Tuning a minibinder against nuclear transport factor 2

The target, nuclear transport factor 2 from Lasiosphaeria: MKPVGIDPEALELVKYYYEAFNSDRHALDILFRDDSTMSWEGNLWAGTAAITQMLVDLPFHALANEATSCTMQQTMHGGVVASAGNEAAEVLLQYAQTMVLAKDLRGYWYIQYQVVSFVDI

The starting binder, 72 residues long: LEGLSLEERVEYAEKLGSEAKELVKLLIEAIYKIGKAKGVDVNSPEFEEKARRNVIKHVRMLEKIKEYKENQ

The two are predicted to dock like this:
């Protein structure tokens, strides 16, 4: 239910993700936990350290400089699903990203898993 | 999976969980927004085939995550 019901803290997490991605990727580590996974173009990383280091090591600064469209939806189990893409027509490299957000044992939102794939259209 | 329509791929994703089904729906919306922003004819068979290819790639990655988590 996109128009209502999304926890504002989950919305802030997604905003923080893209802000830190574009400015200081080391700061992304707070969004991951031991059970977090990320798949990027068919490869898999698991856990805070591995995911954060992969994001820090990405050579693509082109991903960092365009506006990202984001659509979010709260699930019936209390989590949040999100999909984001780069909508700018001038971007040479388009991608689509999906995320499942969950609350940890202390009630804080984190990225439980995510997938990024390049869009060839 | 490769012979499935976009709608059939959404239903296939339900086998990975209700969250995956919702993610695939949102993914399709994002791909169409990207096509419109680039000025591509999103009603063309060519665009639909490219959209299907992108969706299947993403779904295969979701499958890998699910398999990984089940083997932990």
């Amino acid at each position: 239910m996109k128009p209502v019901g999304i926890d504002p803290e989950a919305l802030e997490l997604v905003k923080y993700y893209y802000e830190a991605f574009n400015s200081d990727r080391h700061a992304l580590d707070i969004l991951f936990r031991d059970d977090s996974t990320m798949s990027w173009e068919g490869n898999l990383w698991a856990g805070t350290a591995a995911i954060t280091q992969m994001l820090v090591d990405l050579p693509f600064h082109a991903l960092a400089n365009e506006a990202t469209s984001c659509t979010m939806q709260q699930t019936m189990h209390g989590g949040v699903v999100a999909s984001a893409g780069n909508e700018a027509a001038e971007v040479l490299l388009q991608y689509a990203q999906t995320m499942v957000l969950a609350k940890d044992l202390r009630g804080y939102w984190y990225i439980q898993y995510q997938v990024v794939s390049f869009v060839d259209i | 999976l490769e012979g499935l329509s976009l709608e059939e791929r959404v239903e296939y994703a339900e086998k990975l969980g209700s969250e995956a089904k919702e993610l695939v729906k949102l993914l399709i919306e994002a791909i169409y927004k990207i096509g419109k922003a680039k000025g591509v004819d999103v009603n063309s068979p060519e665009f639909e085939e490219k959209a299907r290819r992108n969706v299947i790639k993403h779904v295969r990655m979701l499958e890998k995550i699910k398999e990984y988590k089940e083997n932990q």

The site is a sheet of target strands and their neighbouring loops, and the binder lays its second and third helices across it. Each round tests one swap in the binder against the current lead, the best design so far. All structures and outcomes are computed, so every verdict on binding is a prediction rather than a measurement.

Does swapping histidine 58 to glutamine outperform the starting design? Prediction: No, it underperforms badly. From helix 3, His58 hydrogen-bonds to the target's Thr98 and Ser117 and rests against Thr98, Val115 and Val116. Glutamine keeps only the Thr98 bond, probably because a flexible amide cannot replace a flat ring that both bonds and fills space.

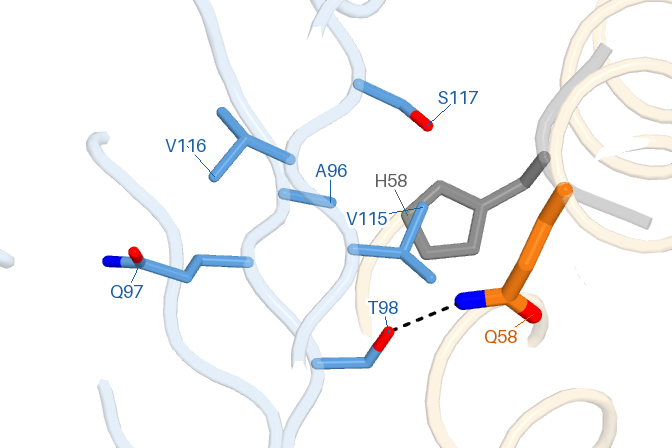
Histidine 58 to glutamine near target Thr98, Val115 and Ser117, with the old side chain gray, the new one orange and target residues blue. The close-ups each come from a single predicted structure, whose polar contacts are dashed; the discussion ignores those that don't recur across predictions.

Is leucine 27 to serine bad news for predicted binding? Prediction: No, it's neutral news. Leu27, on helix 2, only grazes the target's Ser83, Ala96 and Thr98, and serine just brushes Thr98. There seems to be little contact to lose, and the lead keeps leucine.

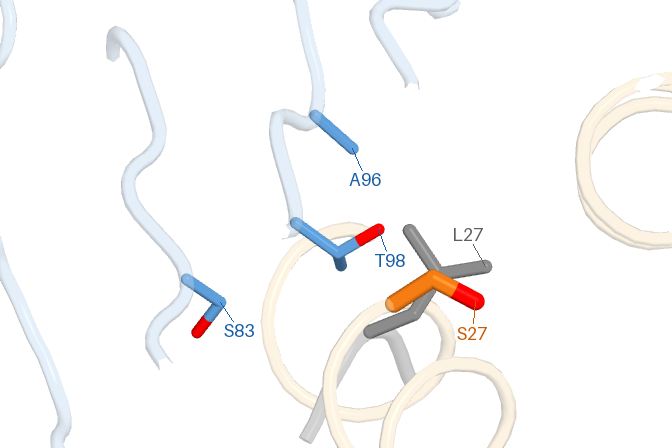
Leucine 27 to serine, with target Ser83, Ala96 and Thr98.

What does methionine 61 to glycine do to affinity? Prediction: Modelled affinity rises, and this becomes the current lead. Met61, on helix 3, lies against the target's Ser39, Glu41, Gly42, Val115 and Ser117, while glycine hardly reaches Ser39 and Val115. But the binder's Lys57 now meets target Ser117, and its His58 gains contact with Gln97 and a hydrogen bond to the Val115 backbone. Removing bulk may let the helix settle more comfortably.

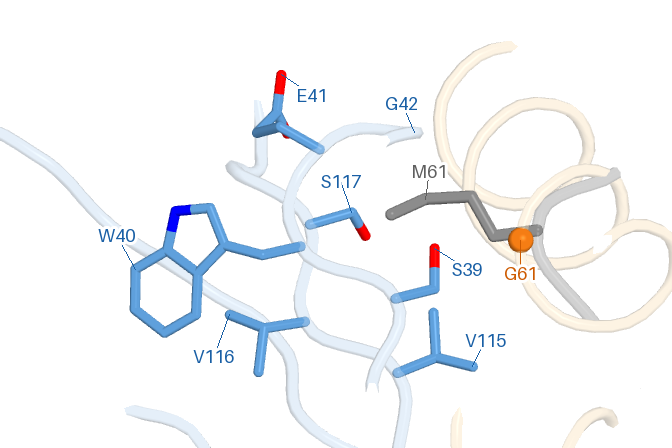
Methionine 61 to glycine, with target Ser39, Glu41, Gly42, Val115 and Ser117.

With leucine 26 to lysine, is the modelled binder stronger or weaker than the current lead? Prediction: Much weaker. Leu26, on helix 2, nestles among the target's Thr71, Val81, Ala82 and Ser83, whereas lysine finds no lasting contact. This uncharged patch likely suits a hydrophobic side chain and offers nothing to offset the cost of burying a charge.

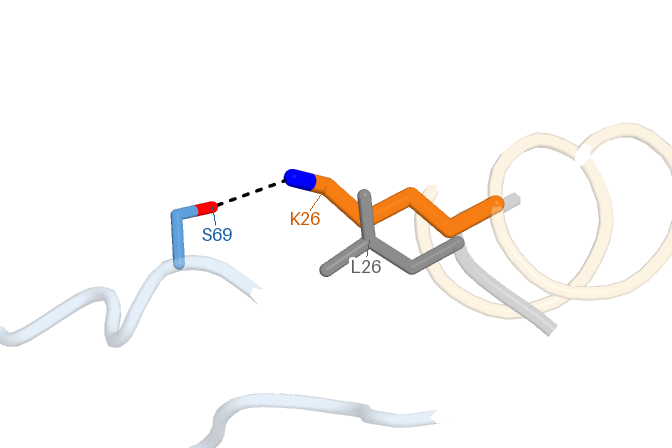
Leucine 26 to lysine near target Ser69, with the old binder overlaid on the new pose.

How does serine 18 to asparagine look? Prediction: Unremarkable, with computed binding about unchanged. This helix 2 position sits at the fringe, where serine skims the target's His77 and asparagine skims Met76. Contacts elsewhere come and go to no net effect, and serine stays.

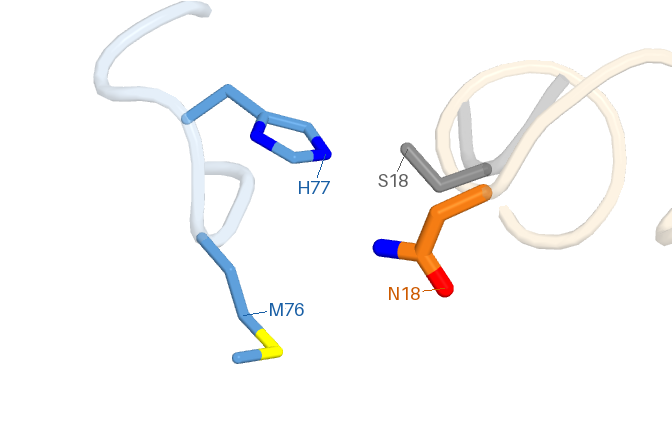
Serine 18 to asparagine, with target Met76 and His77.

Does lysine 50 to arginine beat the current lead? Prediction: No, they perform alike. Both side chains reach from helix 3 to the target's Ile121, and arginine adds a salt bridge to Asp120. Water may compete too well for a charge pair at the target's tail for it to help, so lysine remains.

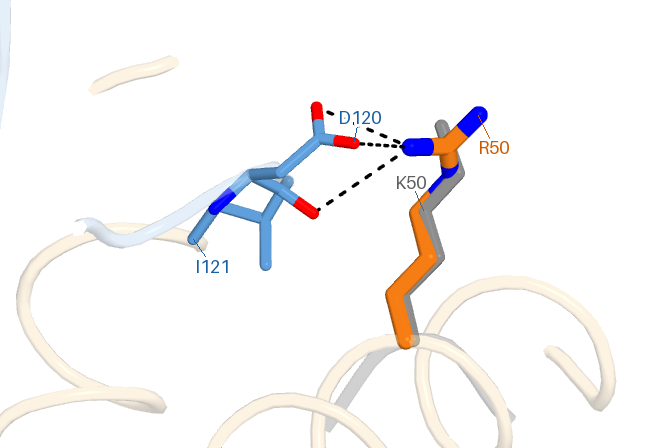
Lysine 50 to arginine, with target Asp120 and Ile121.

Is phenylalanine 47 to lysine bad news? Prediction: Yes, modelled binding suffers. Phe47, on helix 3, leans on the target's Ile121, and lysine trades that for a hydrogen bond to the same residue's backbone. The binder's Glu19 and Leu26 also shed contacts. An aromatic ring is probably the better partner for the greasy isoleucine.

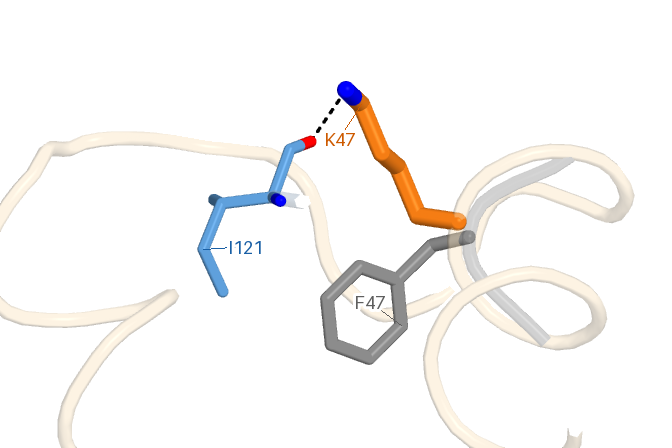
Phenylalanine 47 to lysine, with target Ile121.

What happens to affinity with isoleucine 34 to valine? Prediction: Computed affinity falls. Ile34, on helix 2, touches the target's Ile121, and valine keeps that contact while adding Glu87. The contacts don't explain the drop, though valine is smaller and generally less at home in a helix.

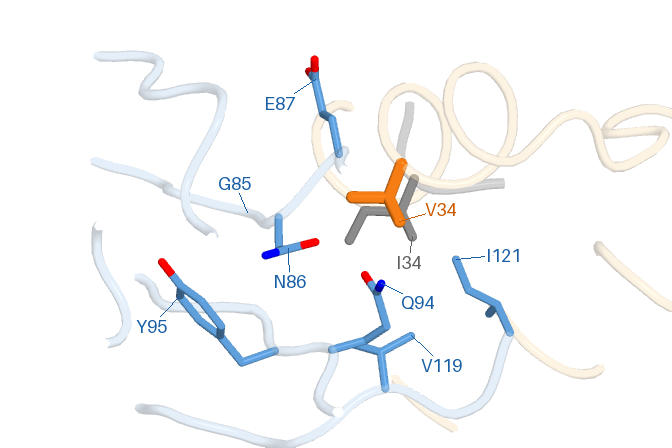
Isoleucine 34 to valine, with target Glu87, Gln94, Val119 and Ile121.

Does lysine 38 to tyrosine make a stronger or weaker binder in the model? Prediction: Weaker. Lys38, on helix 2, rests on the target's Ile121. Tyrosine does too, while also meeting Gln94 and hydrogen-bonding to Glu87. However, the binder's Phe47 loses target Ile121 and its Glu19 loses Val81, so the bulky ring may gain contacts at other residues' expense.

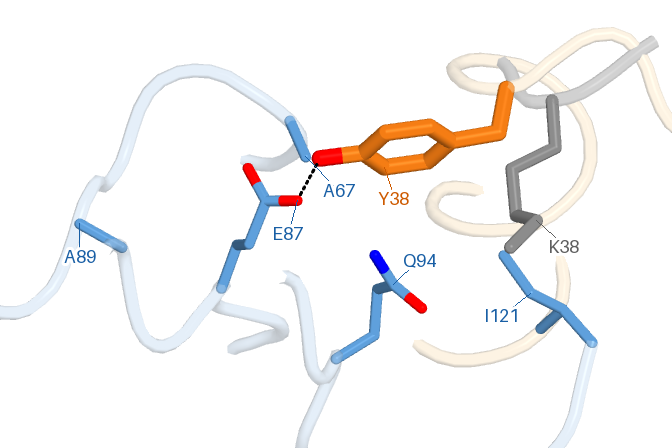
Lysine 38 to tyrosine, with target Glu87, Gln94 and Ile121.

How does alanine 37 to threonine fare? Prediction: Computed binding hardly moves. Either residue sits on helix 2 against Glu87 in a target loop, and threonine's hydroxyl picks up no hydrogen bond to the target. The lead keeps alanine.

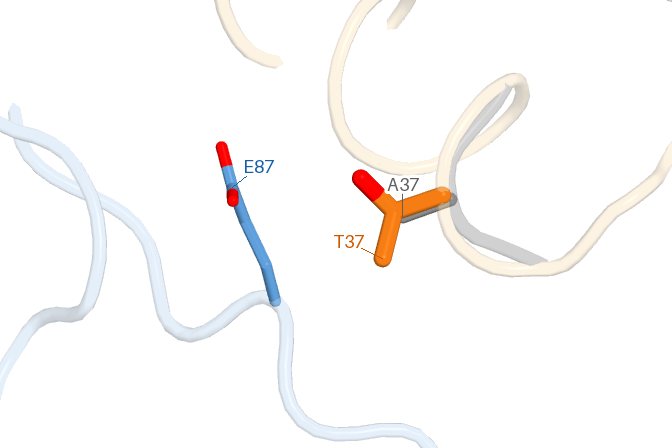
Alanine 37 to threonine, with target Glu87.

Does glycine 61 to serine outperform the current lead? Prediction: No, the two are about level, and glycine stays. Serine turns glycine's faint contacts into a hydrogen bond with the target's Ser39 and a firmer touch on Val115. The extra contacts that the binder's Lys57 and His58 gained with glycine disappear. Since both small residues do equally well, avoiding methionine's bulk may matter more than any particular contact.

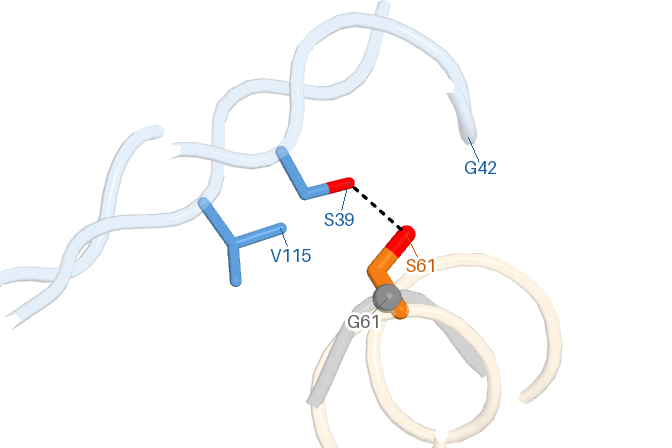
Glycine 61 to serine, with target Ser39, Gly42 and Val115.

Is lysine 64 to glutamine bad news? Prediction: No, good news: modelled binding improves, and the swap joins the current lead. Lys64, on helix 3, touches the target's Gly42 and hydrogen-bonds to its backbone. Glutamine keeps that bond, adds another to Ser39 and lies against Leu44. A neutral side chain plausibly sits more easily beside that leucine.

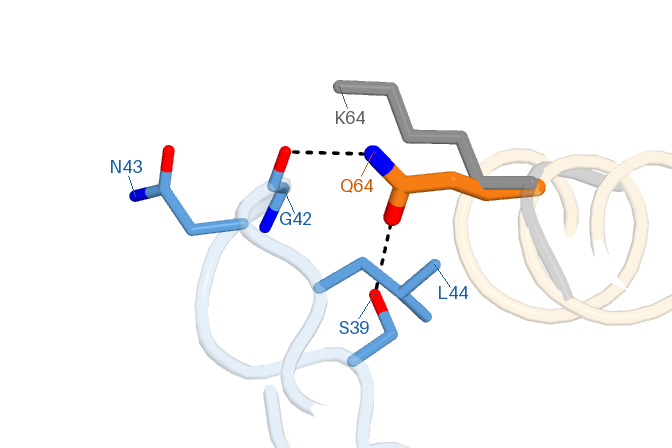
Lysine 64 to glutamine, with target Ser39, Gly42 and Leu44.

How does affinity respond to glutamate 19 to methionine? Prediction: Modelled affinity drops. Both residues reach from helix 2 to the target's Val81 and Val100, so the greasier side chain finds no new partner. Elsewhere some contacts form, but the binder's Leu23, His58 and Leu62 lose target Val100, Val116 and Tyr113 respectively. The cost may come from a shift in how the helices sit.

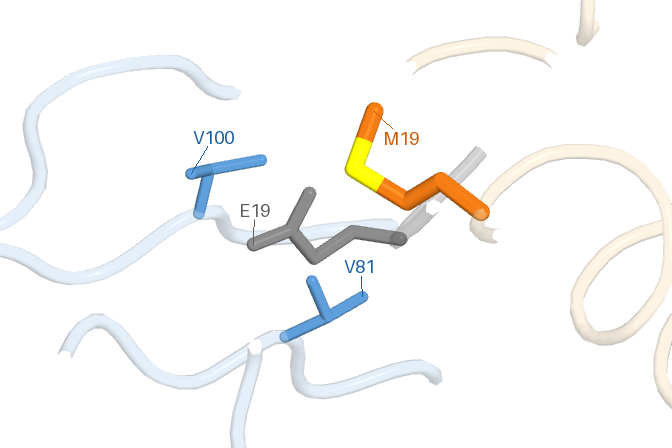
Glutamate 19 to methionine near target Val81 and Val100, with the old binder overlaid on the new pose.

With alanine 30 to glutamine, is predicted binding stronger or weaker? Prediction: Stronger, making this the current lead. Ala30, on helix 2, scarcely reaches the target's Ser83. Glutamine hydrogen-bonds to Ser83 and the Ala84 backbone, and fits against Ala84, Gly85 and Ala96. Those small residues appear to leave room for a longer side chain, with polar partners for its amide.

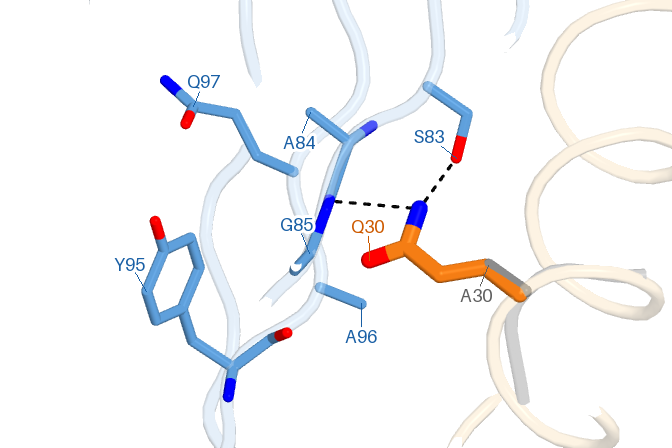
Alanine 30 to glutamine, with target Ser83, Ala84, Gly85 and Ala96.

How does histidine 58 to alanine look? Prediction: Poor; computed binding deteriorates sharply. In the current lead, His58 contacts the target's Ala96, Gln97, Thr98 and Val115 and hydrogen-bonds to Thr98 and Ser117. Alanine manages only a glancing touch on Val115. Together with the glutamine result, this suggests the ring is an anchor.

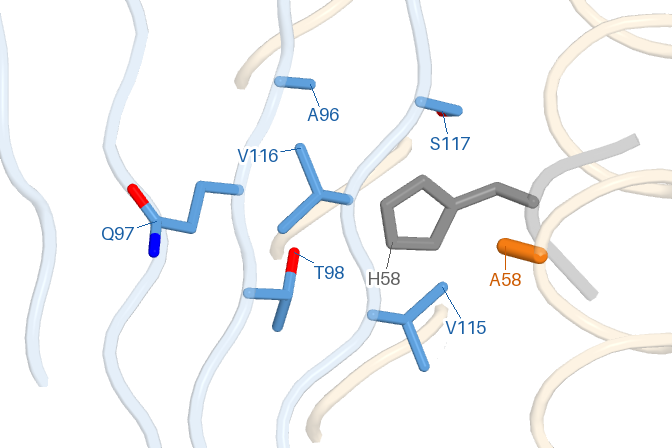
Histidine 58 to alanine, with target Ala96, Gln97, Thr98, Val115 and Ser117.

Does glutamine 64 to isoleucine beat the current lead? Prediction: No, they come out alike, and glutamine stays. Isoleucine gives up the hydrogen bonds to the target's Ser39 and Gly42, but sits against Gly42 and Leu44. Those bonds therefore look replaceable, perhaps by hydrophobic contact.

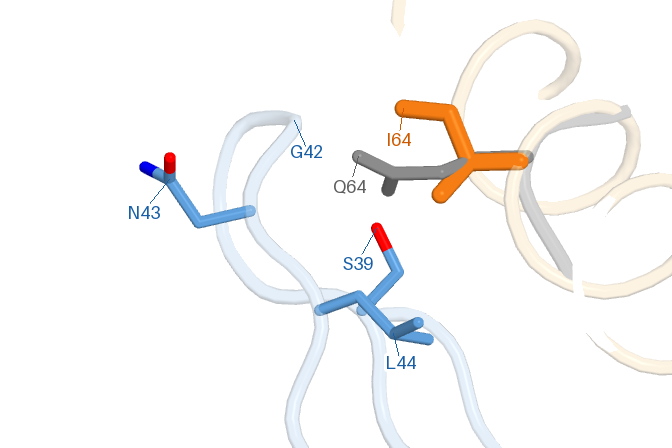
Glutamine 64 to isoleucine, with target Ser39, Gly42 and Leu44.

Is alanine 37 to leucine bad news for modelled binding? Prediction: No, it makes little difference. Leucine meets only the target's Glu87, just as alanine and threonine do, although the binder's Lys33 gains a hydrogen bond to target Ser69. The position seems tolerant of size, and alanine remains.

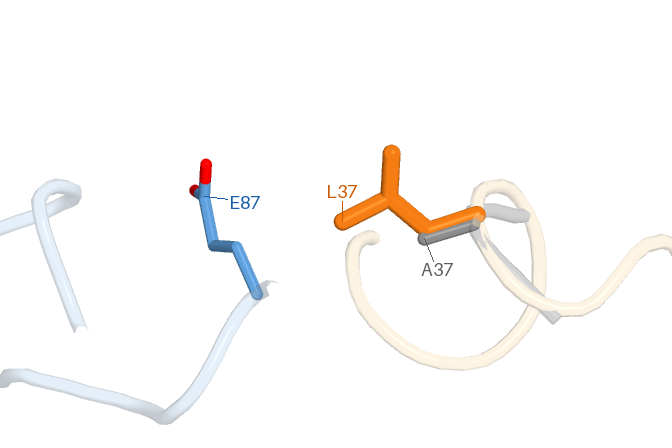
Alanine 37 to leucine, with target Glu87.

What does glutamine 64 to arginine do to affinity? Prediction: Computed affinity falls. Arginine keeps the hydrogen bond to the target's Gly42 backbone but loses Ser39 and Leu44. A likely pattern emerges: glutamine and isoleucine are uncharged and contact Leu44, while the long, positive lysine and arginine miss it and fare worse.

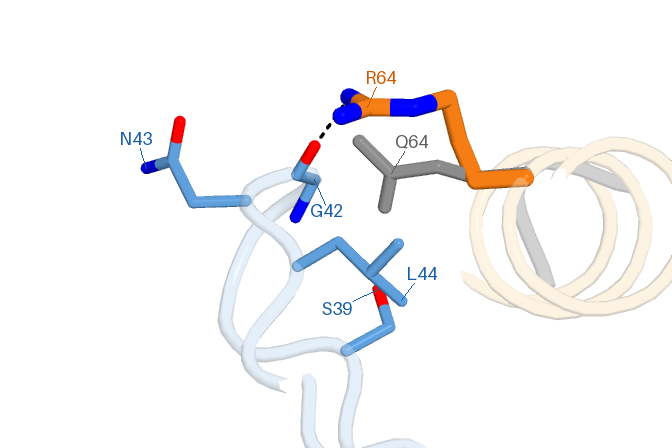
Glutamine 64 to arginine, with target Ser39, Gly42 and Leu44.

The best design carries three swaps: methionine 61 to glycine, lysine 64 to glutamine and alanine 30 to glutamine. It is predicted to bind far better than the start, with a confidently modelled interface.

Its sequence: LEGLSLEERVEYAEKLGSEAKELVKLLIEQIYKIGKAKGVDVNSPEFEEKARRNVIKHVRGLEQIKEYKENQ

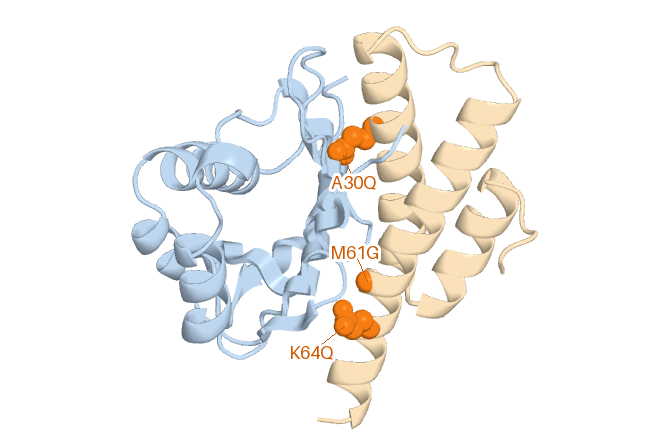
The final complex, with the target pale blue, the binder pale orange and the side chains that differ from the start as orange spheres.

So what does this target want? The predictions favor two anchors on the binder: histidine at 58, bonded to the target's Thr98 and Ser117, and hydrophobic leucine at 26, on the patch around target Val81. They also favor glutamine at 30 to reach target Ser83 and Ala84, a small glycine or serine at 61, and an uncharged glutamine or isoleucine at 64 beside target Leu44.

Around the target's Ile121, the models prefer keeping the binder's Ile34, Lys38 and Phe47, and near target Val100 they prefer Glu19 to methionine. The binder's Leu23, Asn54, Lys57, Leu62, Ile65 and Tyr68 also line the interface but go untested, while positions 18, 27, 37 and 50 tolerate the swaps tried. The predictions argue against replacing His58, adding bulk at 61, or placing a positive charge at 26, 47 or 64.